Interviewer: The target is a DUF2849 domain-containing protein from Albimonas: MAKTFKPVVLTANALEGGEAVWWTGAGWSPRFAEACPARSDDEARMFETLGMAPLFERMVVGPYLAEVEMTEQGLVPGSRREAIRADAAPTFDYLVGAGAREKAA

The starting binder is an antibody Fv: VH: QVQLVQSGAEVKKPGSSVKVSCKASGYTSKFYLLEWVRQAPGQGLEWMGIILSNGRVLDYNQRFKGRVTITADESTSTAYMELSSLRSEDTAVYYCARHNPEFFTYIDLWGQGTLVTVSS VL: DIVMTQTPLSLSVTPGQPASISCRSSQSLLLRSGKTQLHWYLQKPGQSPQLLIYELSNRASGVPDRFSGSGSGTDFTLKISRVEAEDVGVYYCMQLIELPLTFGQGTKLEIK

The predicted pose of the binder on its target:
Amino acid sequence: MAKTFKPVVLTANALEGGEAVWWTGAGWSPRFAEACPARSDDEARMFETLGMAPLFERMVVGPYLAEVEMTEQGLVPGSRREAIRADAAPTFDYLVGAGAREKAA
Amino acid sequence: QVQLVQSGAEVKKPGSSVKVSCKASGYTSKFYLLEWVRQAPGQGLEWMGIILSNGRVLDYNQRFKGRVTITADESTSTAYMELSSLRSEDTAVYYCARHNPEFFTYIDLWGQGTLVTVSS
Amino acid sequence: DIVMTQTPLSLSVTPGQPASISCRSSQSLLLRSGKTQLHWYLQKPGQSPQLLIYELSNRASGVPDRFSGSGSGTDFTLKISRVEAEDVGVYYCMQLIELPLTFGQGTKLEIK
Repeated sequence: MAKTFKPVVLTANALEGGEAVWWTGAGWSPRFAEACPARSDDEARMFETLGMAPLFERMVVGPYLAEVEMTEQGLVPGSRREAIRADAAPTFDYLVGAGAREKAA
Repeated sequence: QVQLVQSGAEVKKPGSSVKVSCKASGYTSKFYLLEWVRQAPGQGLEWMGIILSNGRVLDYNQRFKGRVTITADESTSTAYMELSSLRSEDTAVYYCARHNPEFFTYIDLWGQGTLVTVSS
Repeated sequence: DIVMTQTPLSLSVTPGQPASISCRSSQSLLLRSGKTQLHWYLQKPGQSPQLLIYELSNRASGVPDRFSGSGSGTDFTLKISRVEAEDVGVYYCMQLIELPLTFGQGTKLEIK
């Protein structure tokens, strides 16, 4: 029997600013929609290890795998906590209007 | 015991291309994060680029921009480095090297090297 | 790019005597975790490089305790307390805190 793999994304918080960031496959982005889902246990393990790599330690803090759902409309956070984190950048930018308040958060 | 086994030596003409393979073999065949380093005769080590085992390149050395292509085939645990528009100064031993698979903290395993000689 | 500078570039040592190789980085290699991403490799004649010391001072498996690494965030030293014939080769320091990965120029160790 094949086991169902639940897709995950690699996420962390930016060292500067503290906002949630998501691994895109080539770099870190504050936009959840750009996240690169891991599609297998092996790829998930690789992403988890990558998040711990020394070359990212000066960029991000607290890397971990977050569950997501693949839908017809795109990637959806797999929990309320991650949904809140995914919404923070767009909502925060809208509220501050000029981006200056983003640094204060 | 894990080994990185590279393809054999090659002699190439200027202007041509070379593709070197690097296969992880032994009890565990996964390399996860692998890079290519070359060494011209009598010279030091020069980093070329780095790739994840799933085929995603993290970066290339800009010195080689447009001439180097690194790829990986996850199903065979094999990475490849292709260098195009070869010049005589590309004569070197080409190494693949993997990062320690637990945390990608240091290179813990090197291939045996592949001599590429570029001559008329 | 982080520049790694080794001195000396060549070293001749009488067997049984100590040897010391310096490596200097253009930026600190100390991470917030407290780990220093400075590594040493030995390339014996005709061989691939092999890991000698990782994260400043940790000996790789099988490396004799006559090898030791030390240093600060930008100044590093590899010491061999008593050089043996098998220690001949080229020693490289390498940083792994940012891409591109960079190596020192190498220090060739020979026996007098």

How does it sit?

Designer: All structures and binding outcomes here are computed predictions, not measurements. Numbering runs sequentially along each chain.

Heavy L52 and F104 rest against target L50, with F104 also reaching T49. Heavy R56 and L58 meet target G25 and W23, and heavy K30 forms a salt bridge with target D42. Heavy T105, light L31 and light Q37 surround target P54, while the light-chain loops also engage target E57 and R58.

Interviewer: Would light L31R, in CDR-L1, make a stronger or weaker binder?

Designer: Stronger, by prediction. Arginine keeps leucine's packing against target P54 and E57, adding a salt bridge to E57 and a hydrogen bond to the M52 backbone. Its long stem and charged tip probably suit this partly nonpolar, partly acidic patch. Nearby, light S28 and R32 gain hydrogen bonds while light S33 loses one. This mutant becomes the reference, the design that edits are made on and judged against.

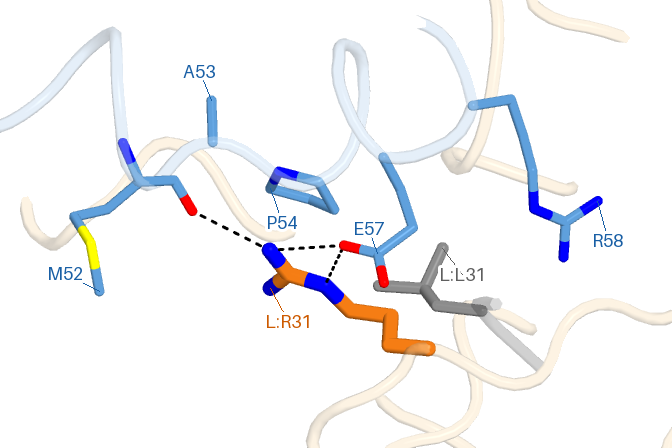
Light L31R beside target M52, P54 and E57, with the old side chain gray, the new one orange and target residues blue. In every panel, a dashed line is a polar contact in that particular model; the text goes by what most predictions agree on, which may be fewer bonds.

Interviewer: True or false: heavy P101S, in CDR-H3, would outperform the reference.

Designer: False; a tie is predicted, so proline stays. Either residue only grazes target T49. Heavy K30 loses its salt bridge, which suggests that pairing is dispensable.

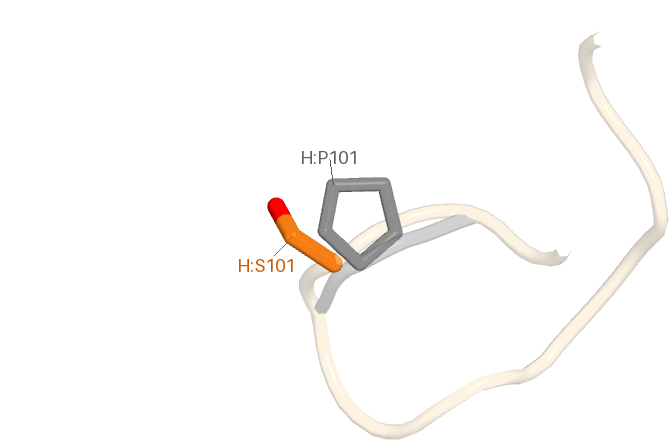
Heavy P101S, with no target residue near enough to draw.

Interviewer: If the reference acquires light R31K, which way does binding move?

Designer: Downward, the prediction says. Lysine still touches target E57 but loses the salt bridge, the M52 hydrogen bond and the P54 packing. Positive charge alone apparently cannot replace arginine's broad, hydrogen-bonding tip.

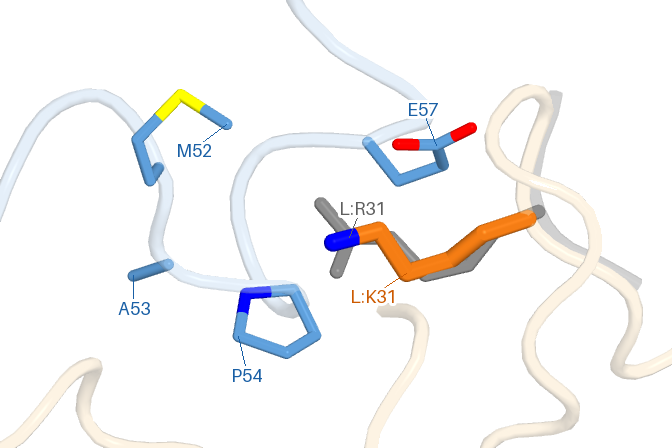
Light R31K beside target M52, P54 and E57.

Interviewer: Stronger or weaker with heavy R56N, in CDR-H2?

Designer: Predicted stronger, and it becomes the reference. Asparagine stays against target G25 and hydrogen-bonds to its backbone. Light L96 gains contact with target P54, while heavy K30 loses its salt bridge. A compact, neutral side chain may fit this target loop better.

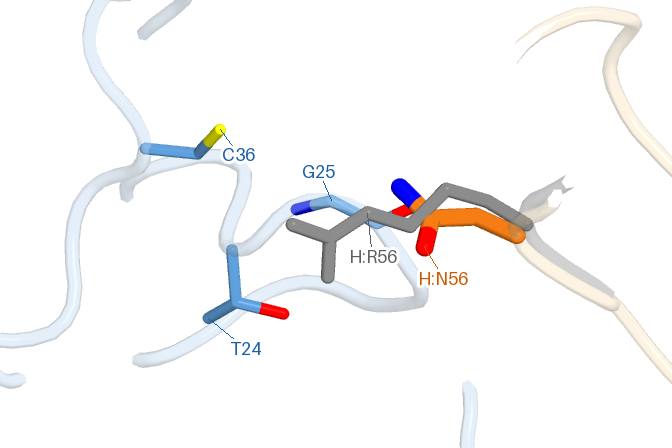
Heavy R56N beside target T24, G25 and C36.

Interviewer: True or false: heavy P101N would beat the reference.

Designer: False; they come out level in the prediction. Asparagine, like proline, only brushes target T49, and the other contacts hold.

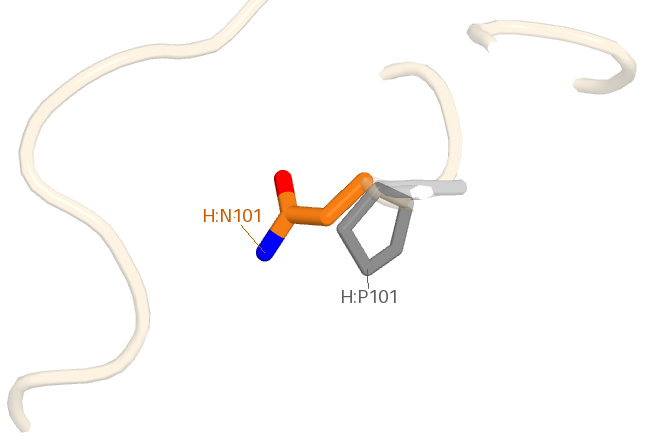
Heavy P101N, with no target residue in drawing range.

Interviewer: Where would light R31S send binding?

Designer: Downward, as modelled. Serine seems too short to span the gap: it scarcely reaches target E57 and gives up M52, P54 and the salt bridge. Packing elsewhere reshuffles without making up the loss.

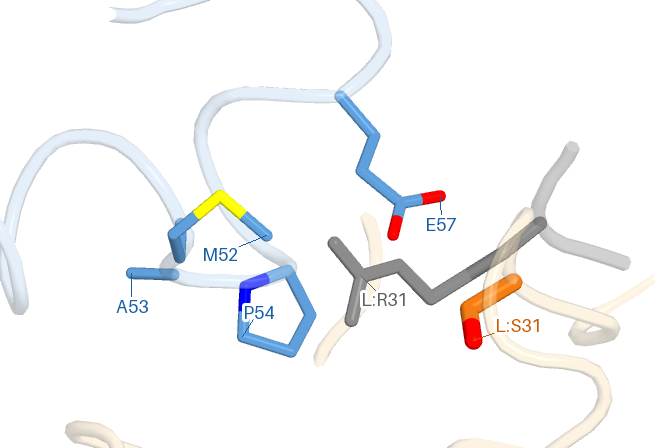
Light R31S beside target M52, P54 and E57.

Interviewer: Would you call light R31F stronger or weaker?

Designer: Predicted weaker. Phenylalanine lies against target P54 and E57, as leucine does, but its ring offers neither the salt bridge nor the hydrogen bond. Neighbouring light R32 also loses its salt bridge to E57. Bulk alone appears insufficient, and arginine stays.

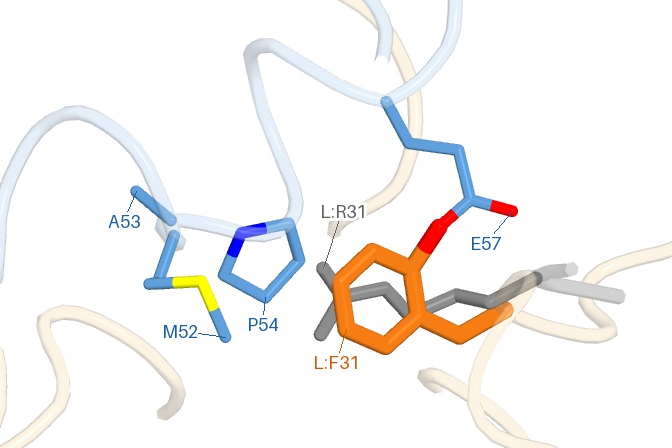
Light R31F beside target M52, P54 and E57.

Interviewer: True or false: light L99K, in CDR-L3, would outperform the reference.

Designer: False; the expected result is a tie. A glancing contact with target L55 gives way to one with M59, and the new charge finds no partner.

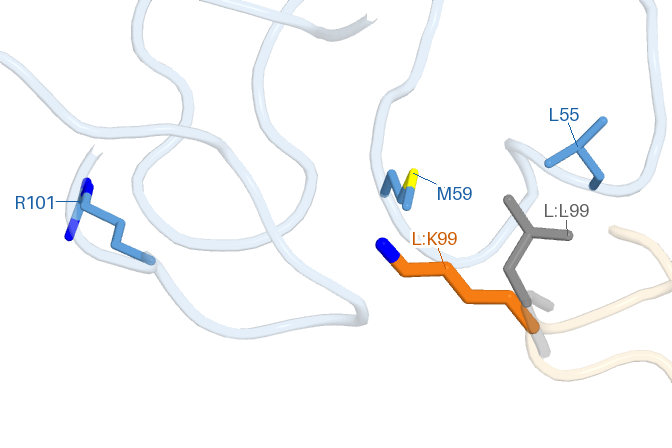
Light L99K near target L55, M59 and R101.

Interviewer: Suppose the reference acquires heavy Y32R, in CDR-H1. Which way does binding go?

Designer: Upward, by prediction, making this the reference. Tyrosine has no lasting target contact, whereas arginine hydrogen-bonds to the target R45 backbone and lies against M46. Heavy N54 gains a hydrogen bond to target E43, and heavy L52 and L58 pick up target M46 and L55. Some contacts go, including heavy N56's hydrogen bond. The benefit plausibly comes from a better overall fit along this helix.

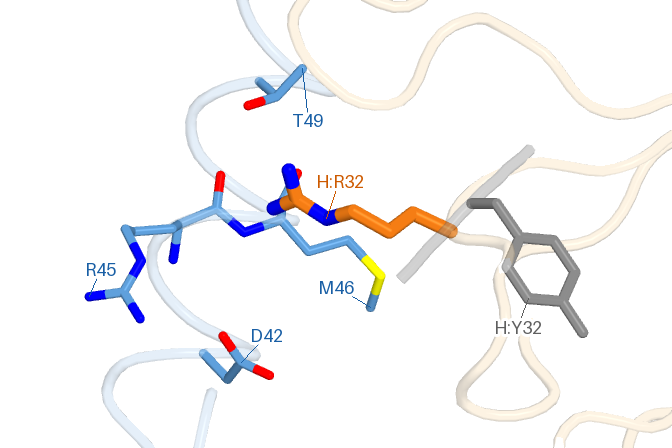
Heavy Y32R beside target D42, R45, M46 and T49.

Interviewer: Stronger or weaker with light L96I, in CDR-L3?

Designer: Neither; computed binding is comparable. Leucine rests on target L55, while isoleucine, branched nearer the backbone, only skims P54 and L55. A new backbone hydrogen bond from light L30 to target R58 may compensate.

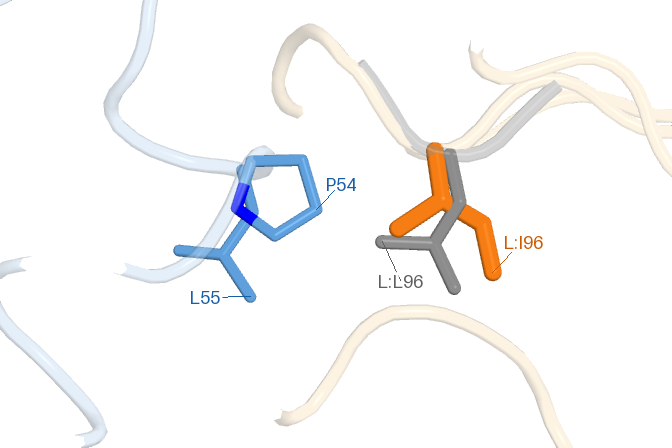
Light L96I beside target P54 and L55.

Interviewer: True or false: light E98Q, in the same loop, would do better.

Designer: False; they are predicted to tie. Glutamate pairs with target R58 in the starting design, but in the reference it only grazes L55 and R58, as does glutamine. Removing the charge therefore breaks no salt bridge.

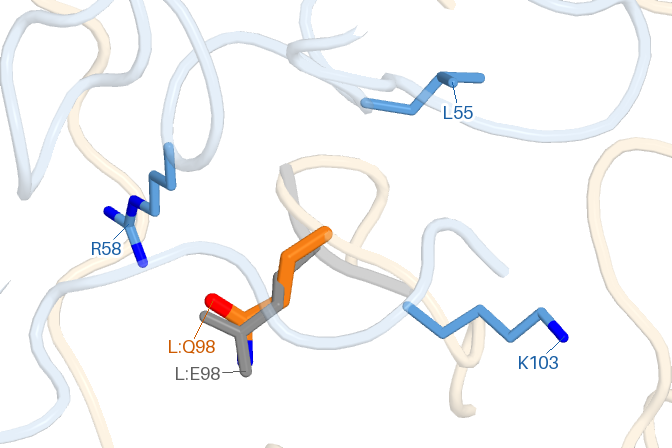
Light E98Q near target L55, R58 and K103.

Interviewer: Which way would light Q37N, in CDR-L1, move binding?

Designer: Probably nowhere; the prediction stays flat. The shorter amide largely withdraws from target P54, while light I97 gains contact there. Heavy R32's hydrogen bond also disappears, so that bond alone is unlikely to explain its value.

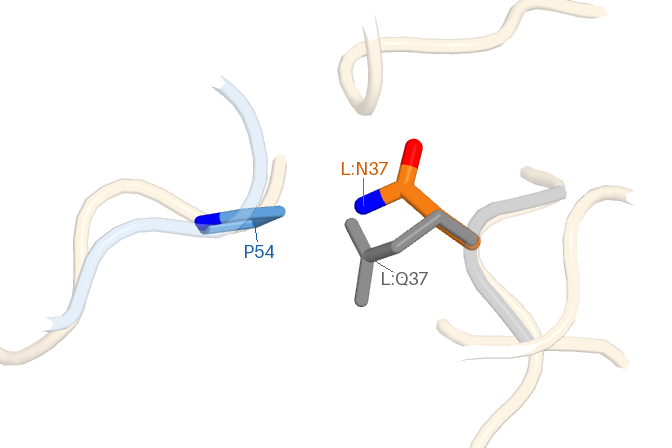
Light Q37N beside target P54.

Interviewer: Would heavy N56H be stronger or weaker?

Designer: Neither, as modelled. Histidine sits against target G25 just as asparagine does, with contacts gained and lost elsewhere. A modest, mostly neutral ring seems acceptable, though asparagine is kept.

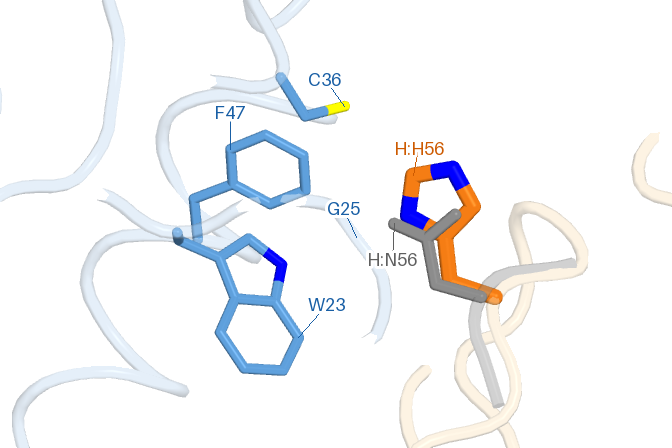
Heavy N56H beside target W23, G25, C36 and F47.

Interviewer: True or false: light E98S would beat the reference.

Designer: False; predicted binding is about equal. Serine gives up glutamate's faint contacts with target L55 and R58, again suggesting that this side chain contributes little.

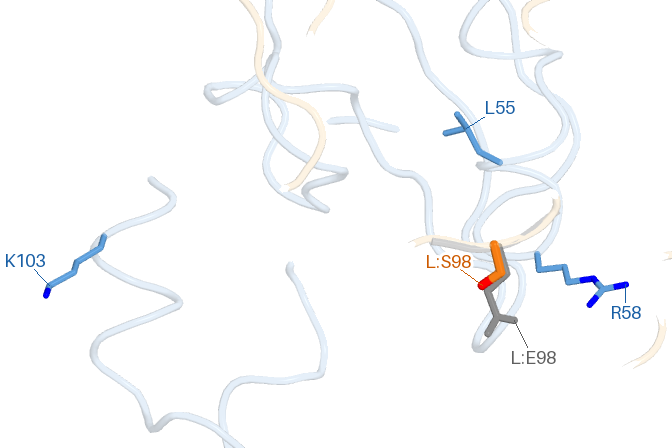
Light E98S near target L55, R58 and K103.

Interviewer: With light L30R, in CDR-L1, where does binding go?

Designer: It is expected to stay flat. Both residues merely brush target R58, and this arginine gains no salt bridge or hydrogen bond.

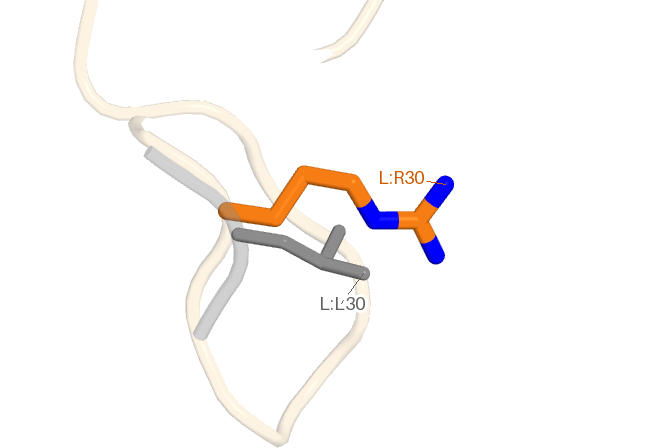
Light L30R, with no target residue close enough to show.

Interviewer: Stronger or weaker with the reversal, heavy N56R?

Designer: Predicted weaker. Both residues touch target G25 without a hydrogen bond, so the local contacts do not explain it. Heavy L58 and light L99 lose their packing on target L55, although the L58 contact also vanishes in mutants that tie. Arginine's length or charge may disturb how the binder seats.

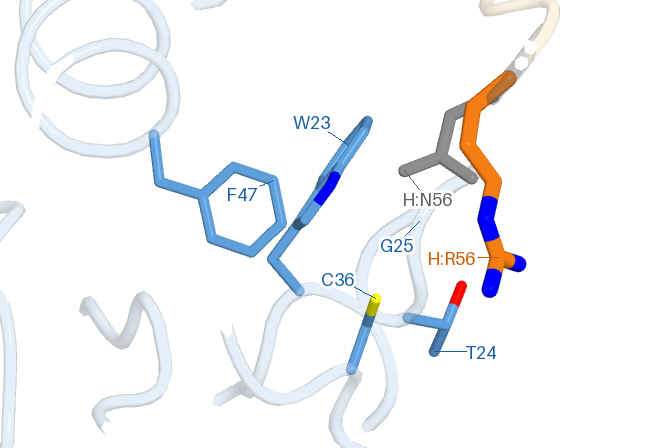
Heavy N56R beside target W23, G25, C36 and F47.

Interviewer: Which design is best overall?

Designer: The one combining light L31R with heavy Y32R/R56N. It is predicted to bind far better than the start, with a confidently modelled interface: VH: QVQLVQSGAEVKKPGSSVKVSCKASGYTSKFRLLEWVRQAPGQGLEWMGIILSNGNVLDYNQRFKGRVTITADESTSTAYMELSSLRSEDTAVYYCARHNPEFFTYIDLWGQGTLVTVSS VL: DIVMTQTPLSLSVTPGQPASISCRSSQSLLRRSGKTQLHWYLQKPGQSPQLLIYELSNRASGVPDRFSGSGSGTDFTLKISRVEAEDVGVYYCMQLIELPLTFGQGTKLEIK

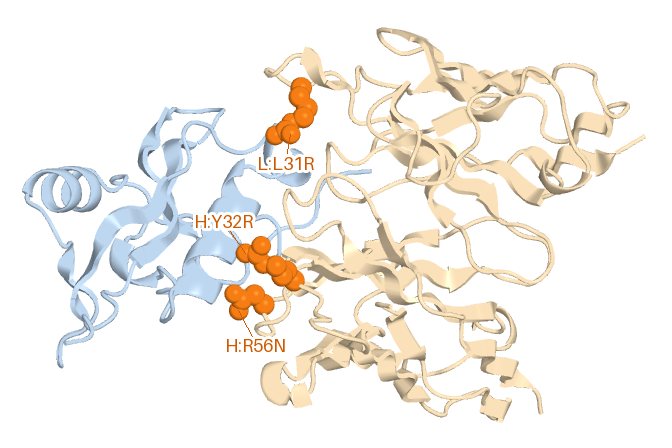
The whole final complex, with the target pale blue, the binder pale orange and side chains that differ from the start as orange spheres.

Interviewer: What does this target want from a binder?

Designer: The predictions favor arginine at light 31, combining packing on target P54 with polar bonds to E57 and the M52 backbone. They also favor arginine at heavy 32, against target R45 and M46, and asparagine or histidine at heavy 56, beside target G25. Nonpolar heavy L52, L58 and F104 and light L96 and L99 cover target W23, M46, L50 and L55, though those heavy positions are untested.

They disfavor leucine, lysine, serine or phenylalanine at light 31, and arginine at heavy 56. The edits at heavy 101 and light 30, 37, 96, 98 and 99 make little predicted difference. Added positive charge appears useful only where the side chain can both pack and reach a polar partner.